Q: How does a small binder cover a helical surface where greasy side chains lie among charged ones, so that burying the first risks stripping water from the second? The target is a type VI secretion system domain-containing protein from Gammaproteobacteria, or possibly one domain of it.

Target: INQSVLDDMSVWQDEPVSAASGADNDILALEPEALEKADTDGLDAALHWIQTRPGTESTKEKWLLRLLMARVAEQKGKNDLALYLLRELDDAAGSITLTQWIPALLFESKSRRLRLLRMKATRSESEKLRLQPEMDQLLAGLIALDPAS

Starting minibinder, 64 residues: VSDEALALLDEEEKAFIWELADEFLDAIDNGDFYNAEEKEAAFRRFRRAFRRFLRRRRRRRRRR

A: Comparing each mutant with its parent, the best design so far, offers clues. Structures and binding changes alike come from a prediction model's assessment of each interface and are not measured.

Q: What does S2F do? Ser2, in a binder loop, only grazes the target's Ala140.

A: Predicted binding is weaker. The mutant has no reliable placement, so contacts cannot explain the loss.

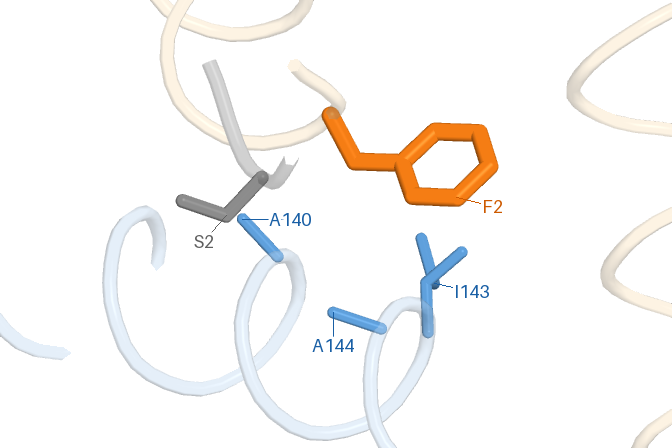
S2F is shown with target Ala140, Ile143 and Ala144, the old side chain gray, the new one orange and target residues blue. Here and below, any dashes link polar atoms that lie close in one sampled model; the text goes by what most predictions agree on, which may be fewer bonds.

Q: And K14N? In binder helix 2, Lys14 forms a salt bridge with target Asp136 and rests against Leu139.

A: Predicted binding is far weaker, and the pose is uncertain. Short, neutral asparagine probably cannot replace lysine's reach and charge.

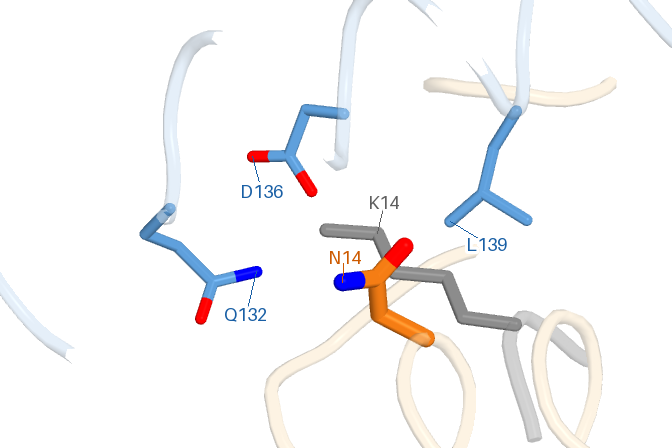
K14N is overlaid on the parent's pose beside target Asp136 and Leu139.

Q: Phe46, in binder helix 3, has no consistent target contact. What about F46Y?

A: Predicted binding hardly changes, so the parent stays. Tyrosine finds no steady partner either.

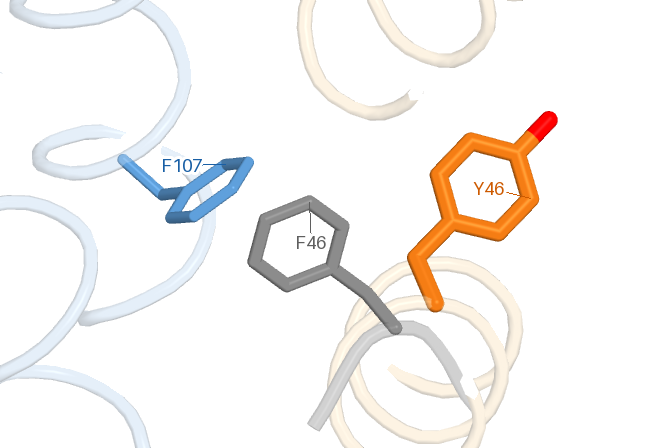
F46Y is shown with target Phe107.

Q: K39V replaces a helix 3 lysine that touches target Ala104 and sits near the positive Arg71. What happens?

A: Predicted binding is stronger, and this mutant becomes the parent. The pose shifts, with Val39 against target Ala104 and Leu105. It likely helps both to remove charge repulsion and to cover this nonpolar patch.

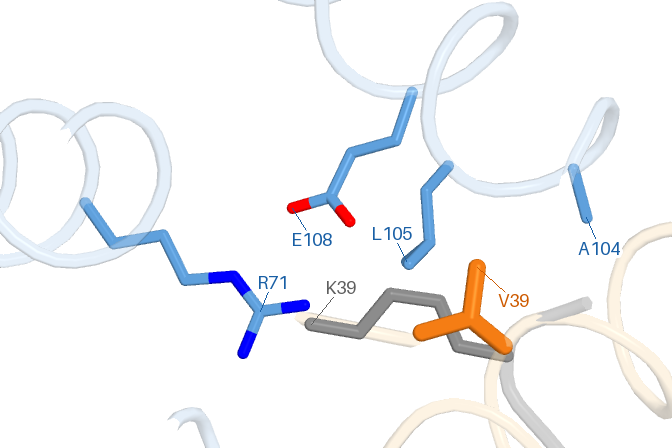
K39V is shown near target Arg71, Ala104 and Leu105, with the old binder overlaid on the new pose.

Q: Does R48K matter? Binder Arg48, also in helix 3, lacks a steady partner on the target.

A: Predicted binding is about level, and the edit is not kept. Lys48 also lacks a partner, although binder Tyr34 gains contact with target Glu31.

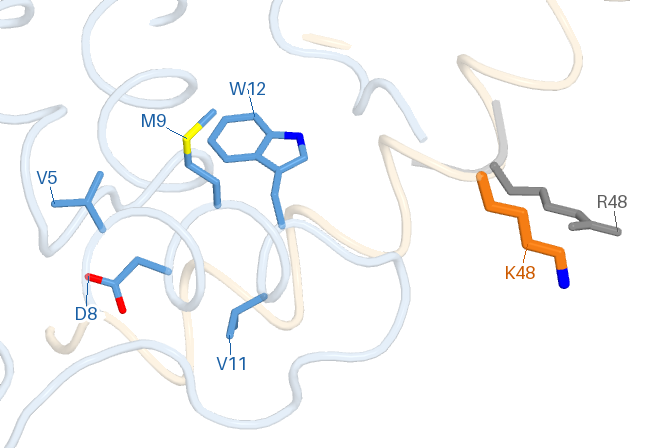
R48K is shown with target Asp8, Met9 and Trp12.

Q: How does F43K fare? This helix 3 ring lies against target Ala104 and Phe107.

A: Binding is predicted to be much weaker, with no dependable pose. Lysine probably forfeits aromatic packing while bringing a charge into a greasy patch.

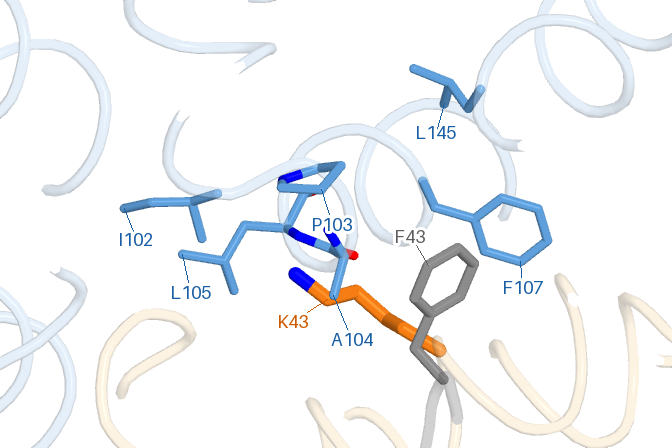
F43K is overlaid on the parent's pose beside target Ala104 and Phe107.

Q: F46S removes the ring of binder Phe46, which has no steady target contact. Any effect?

A: Predicted binding is essentially unchanged, and the parent stands. Ser46 stays unengaged, suggesting the ring contributes little here. Elsewhere, binder Phe33, Tyr34 and Phe43 gain contacts without evident benefit.

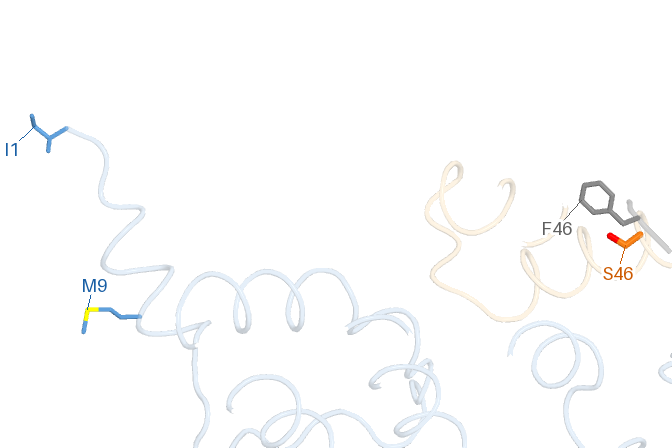
F46S is shown with target Ile1 and Met9.

Q: What about L9F/I28W? The binder's loop residue Leu9 touches target Ile143, and its helix 2 Ile28 touches target Glu108.

A: The pair gives weaker predicted binding. Both larger residues keep their partners, but the pose shifts. Crowding is plausible, though neither edit can be blamed alone.

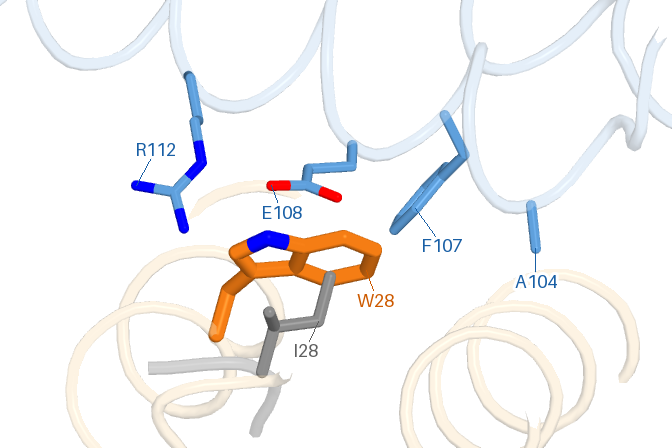
I28W is shown with target Phe107, Glu108 and Arg112.

Q: And L25D/E40Q? Binder Leu25, in helix 2, nestles against target Ser111, Arg112 and Arg115, while binder Glu40, in helix 3, meets target Ala104.

A: Predicted binding is far weaker, and no trustworthy pose emerges. Aspartate might seem suited to arginines, but their long carbon stems may favor leucine. The two edits' effects cannot be separated.

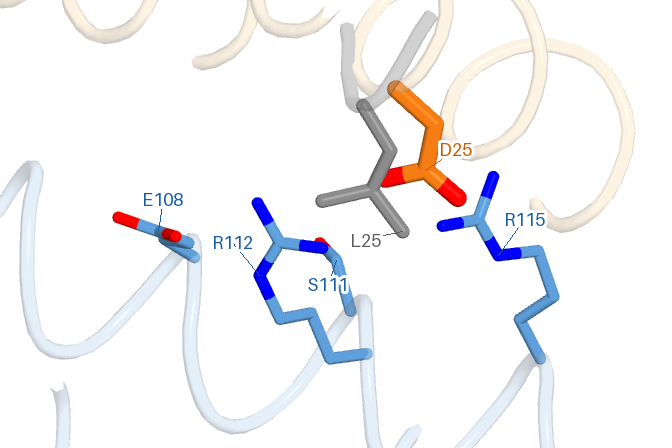
L25D is overlaid on the parent's pose beside target Ser111, Arg112 and Arg115.

Q: Y34D changes a binder loop tyrosine that just brushes target Leu28. What follows?

A: Weaker binding is predicted. Asp34 touches target Ala29, where a small charged group may be a poor substitute for a broad ring.

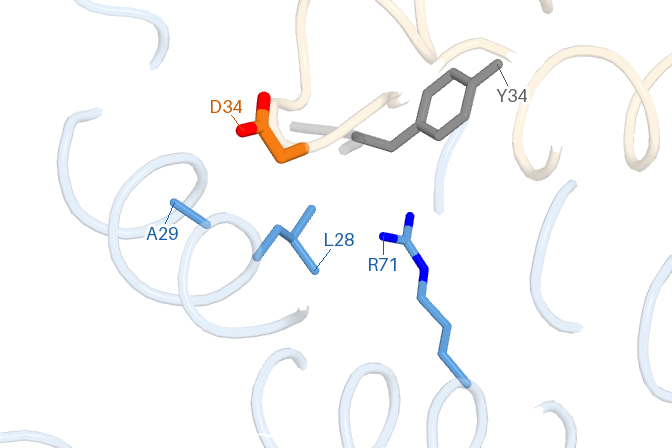
Y34D is shown with target Leu28, Ala29 and Arg71.

Q: What of E37S, at a helix 3 glutamate that scarcely reaches target Asn25?

A: There is little change in predicted binding, so it is not adopted. Ser37 has no steady contact, suggesting a peripheral position. New backbone hydrogen bonds from binder Phe33 and Tyr34 bring no clear gain.

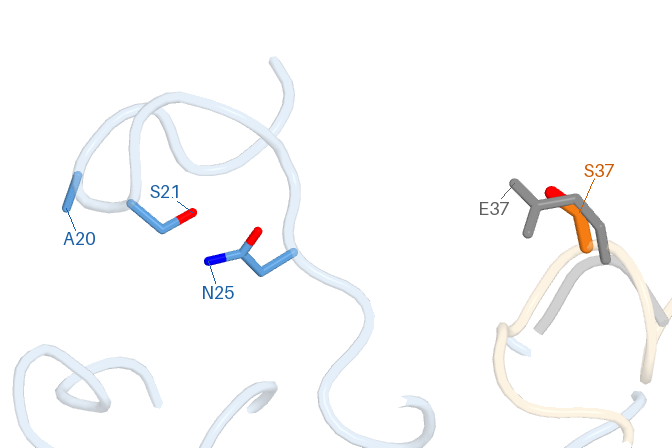
E37S is shown with target Ala20, Ser21 and Asn25.

Q: A21T/A36F enlarges two binder alanines. Ala21, in helix 2, skims target Ser111 and Leu142; Ala36, in helix 3, skims target Ala20, Asn25, Leu28 and Leu105. What results?

A: Predicted binding is stronger, and both edits are carried forward. Thr21 still makes only glancing contacts, while Phe36 presses against target Leu28 and Leu105 and forms a backbone hydrogen bond to Asn25. Filling that space may outweigh packing lost by binder Ile17 and Trp18, but neither edit is tested alone.

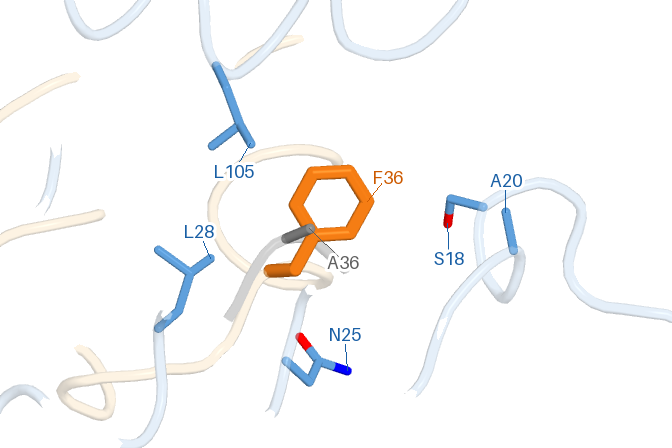
A36F is shown with target Asn25, Leu28 and Leu105.

Q: What about I28V, which trims the binder isoleucine lying against target Glu108?

A: It yields stronger predicted binding and becomes the parent. Val28 only lightly touches target Arg71, Glu108 and Arg112. Less greasy bulk may suit this charged cluster, which would also fit the loss with L9F/I28W.

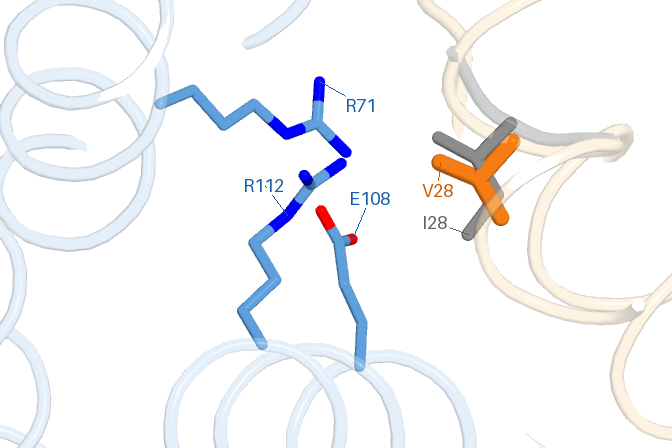
I28V is shown with target Arg71, Glu108 and Arg112.

Q: In this parent, helix 2's Trp18 leans on target Arg118 and Met135. How does W18Y do?

A: Predicted binding is much weaker. Tyr18 contacts target Leu114, Arg118 and Leu139, and binder Leu9 and Ile17 gain packing against target Ile143. The larger ring's reach to Met135 may matter, but the contacts do not readily explain so large a loss.

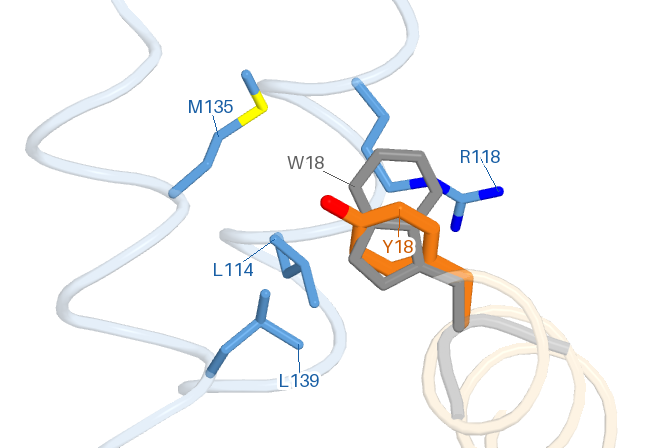
W18Y is shown with target Leu114, Arg118, Met135 and Leu139.

Q: And L25V, shortening the binder leucine beside target Ser111, Arg112 and Arg115?

A: The prediction is for far weaker binding. Valine keeps those partners, but binder Trp18 loses target Met135, and binder Phe24 loses target Ser111. A shorter side chain that branches near the backbone may seat the helix less well.

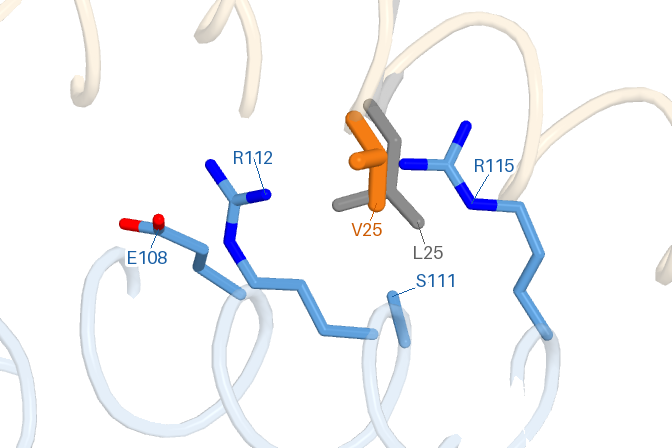
L25V is shown with target Ser111, Arg112 and Arg115.

Q: K14L puts a nonpolar residue where the binder's lysine pairs with target Asp136 and touches Leu139. What happens?

A: Predicted binding becomes far weaker. Leu14 makes no salt bridge and only grazes Leu139. Together with K14N, this points to a need for a long, positive side chain.

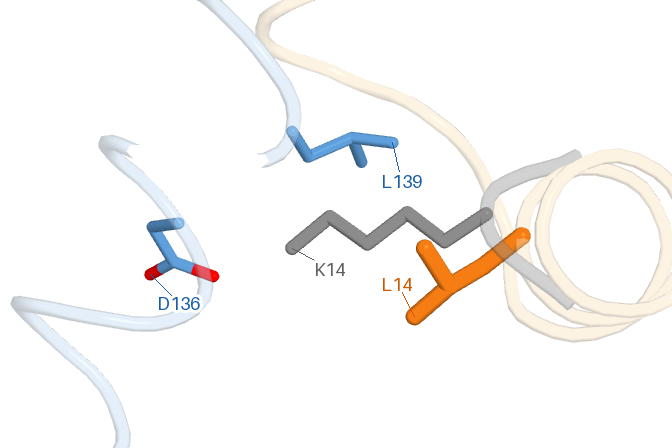
K14L is shown with target Asp136 and Leu139.

Q: K14E/E40K reverses two binder charges, at the lysine paired with target Asp136 and the glutamate touching target Ala104. How does that fare?

A: Much weaker binding is predicted. The pose shifts, Glu14 has no steady contact, and Lys40 meets the target's Leu6. Repulsion from Asp136 would fit the other position 14 mutants, though E40K may contribute.

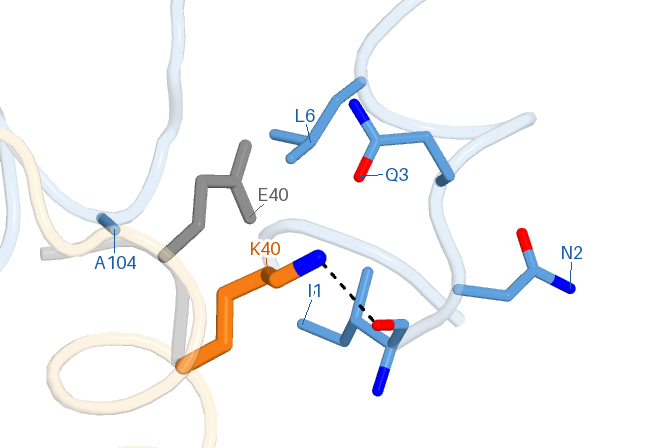
E40K is shown with target Leu6 and Ala104.

Q: What does V39A do to the binder valine covering target Ala104 and Leu105?

A: It leaves predicted binding far weaker. Ala39 scarcely reaches Ala104, and binder Phe36 loses its hydrogen bond to target Asn25. Alanine lacks lysine's charge just as valine does, so this position apparently also needs nonpolar bulk.

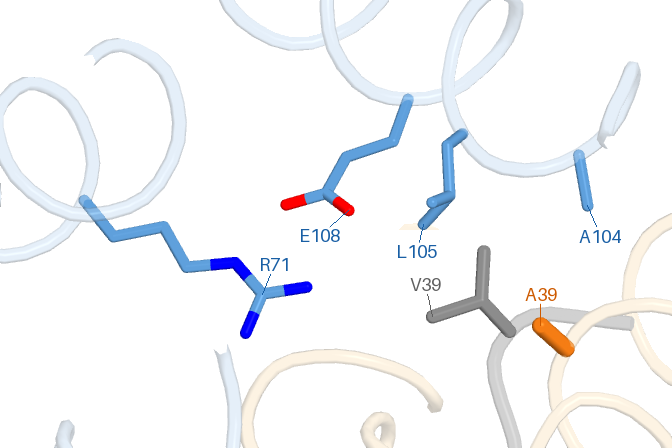
V39A is shown with target Arg71, Ala104 and Leu105.

Q: Which design comes out best overall?

A: The one carrying A21T/I28V/A36F/K39V. Its predicted binding is far stronger than the starting design's, and its interface is modelled with confidence.

Final sequence: VSDEALALLDEEEKAFIWELTDEFLDAVDNGDFYNFEEVEAAFRRFRRAFRRFLRRRRRRRRRR

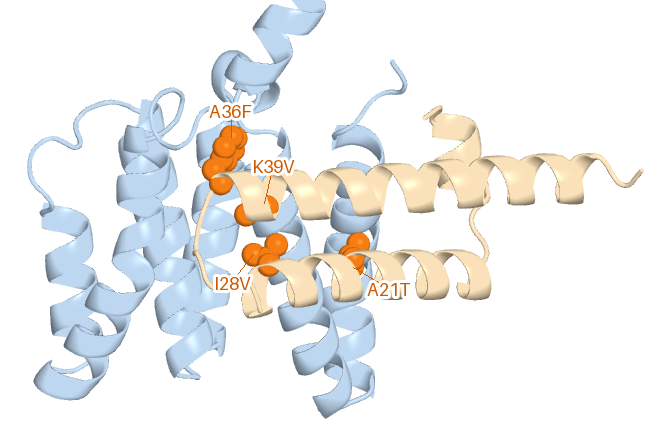
The final complex is shown with the target pale blue, the binder pale orange and side chains that differ from the start as orange spheres.

Q: So what does this target want from a binder?

A: Along binder helix 2, the predictions favor a long positive residue at 14 for target Asp136, tryptophan at 18 against target Arg118 and Met135, and leucine at 25 against target Arg112 and Arg115. Binder Asp22 and Asp29 form salt bridges with those arginines, though no mutant tests them.

Along helix 3, they favor nonpolar cover for target Ala104, Leu105 and Phe107: valine at 39, phenylalanine at 43 and possibly phenylalanine at 36, which is supported only alongside Thr21. Valine suits binder position 28, and tyrosine is preferred to aspartate at 34. Positions 37, 46 and 48 tolerate the replacements tried.

The predictions argue against losing the positive charge at 14, placing lysine at 39 or 43, and shrinking the binder's Trp18, Leu25 or Val39, even when the swap looks conservative.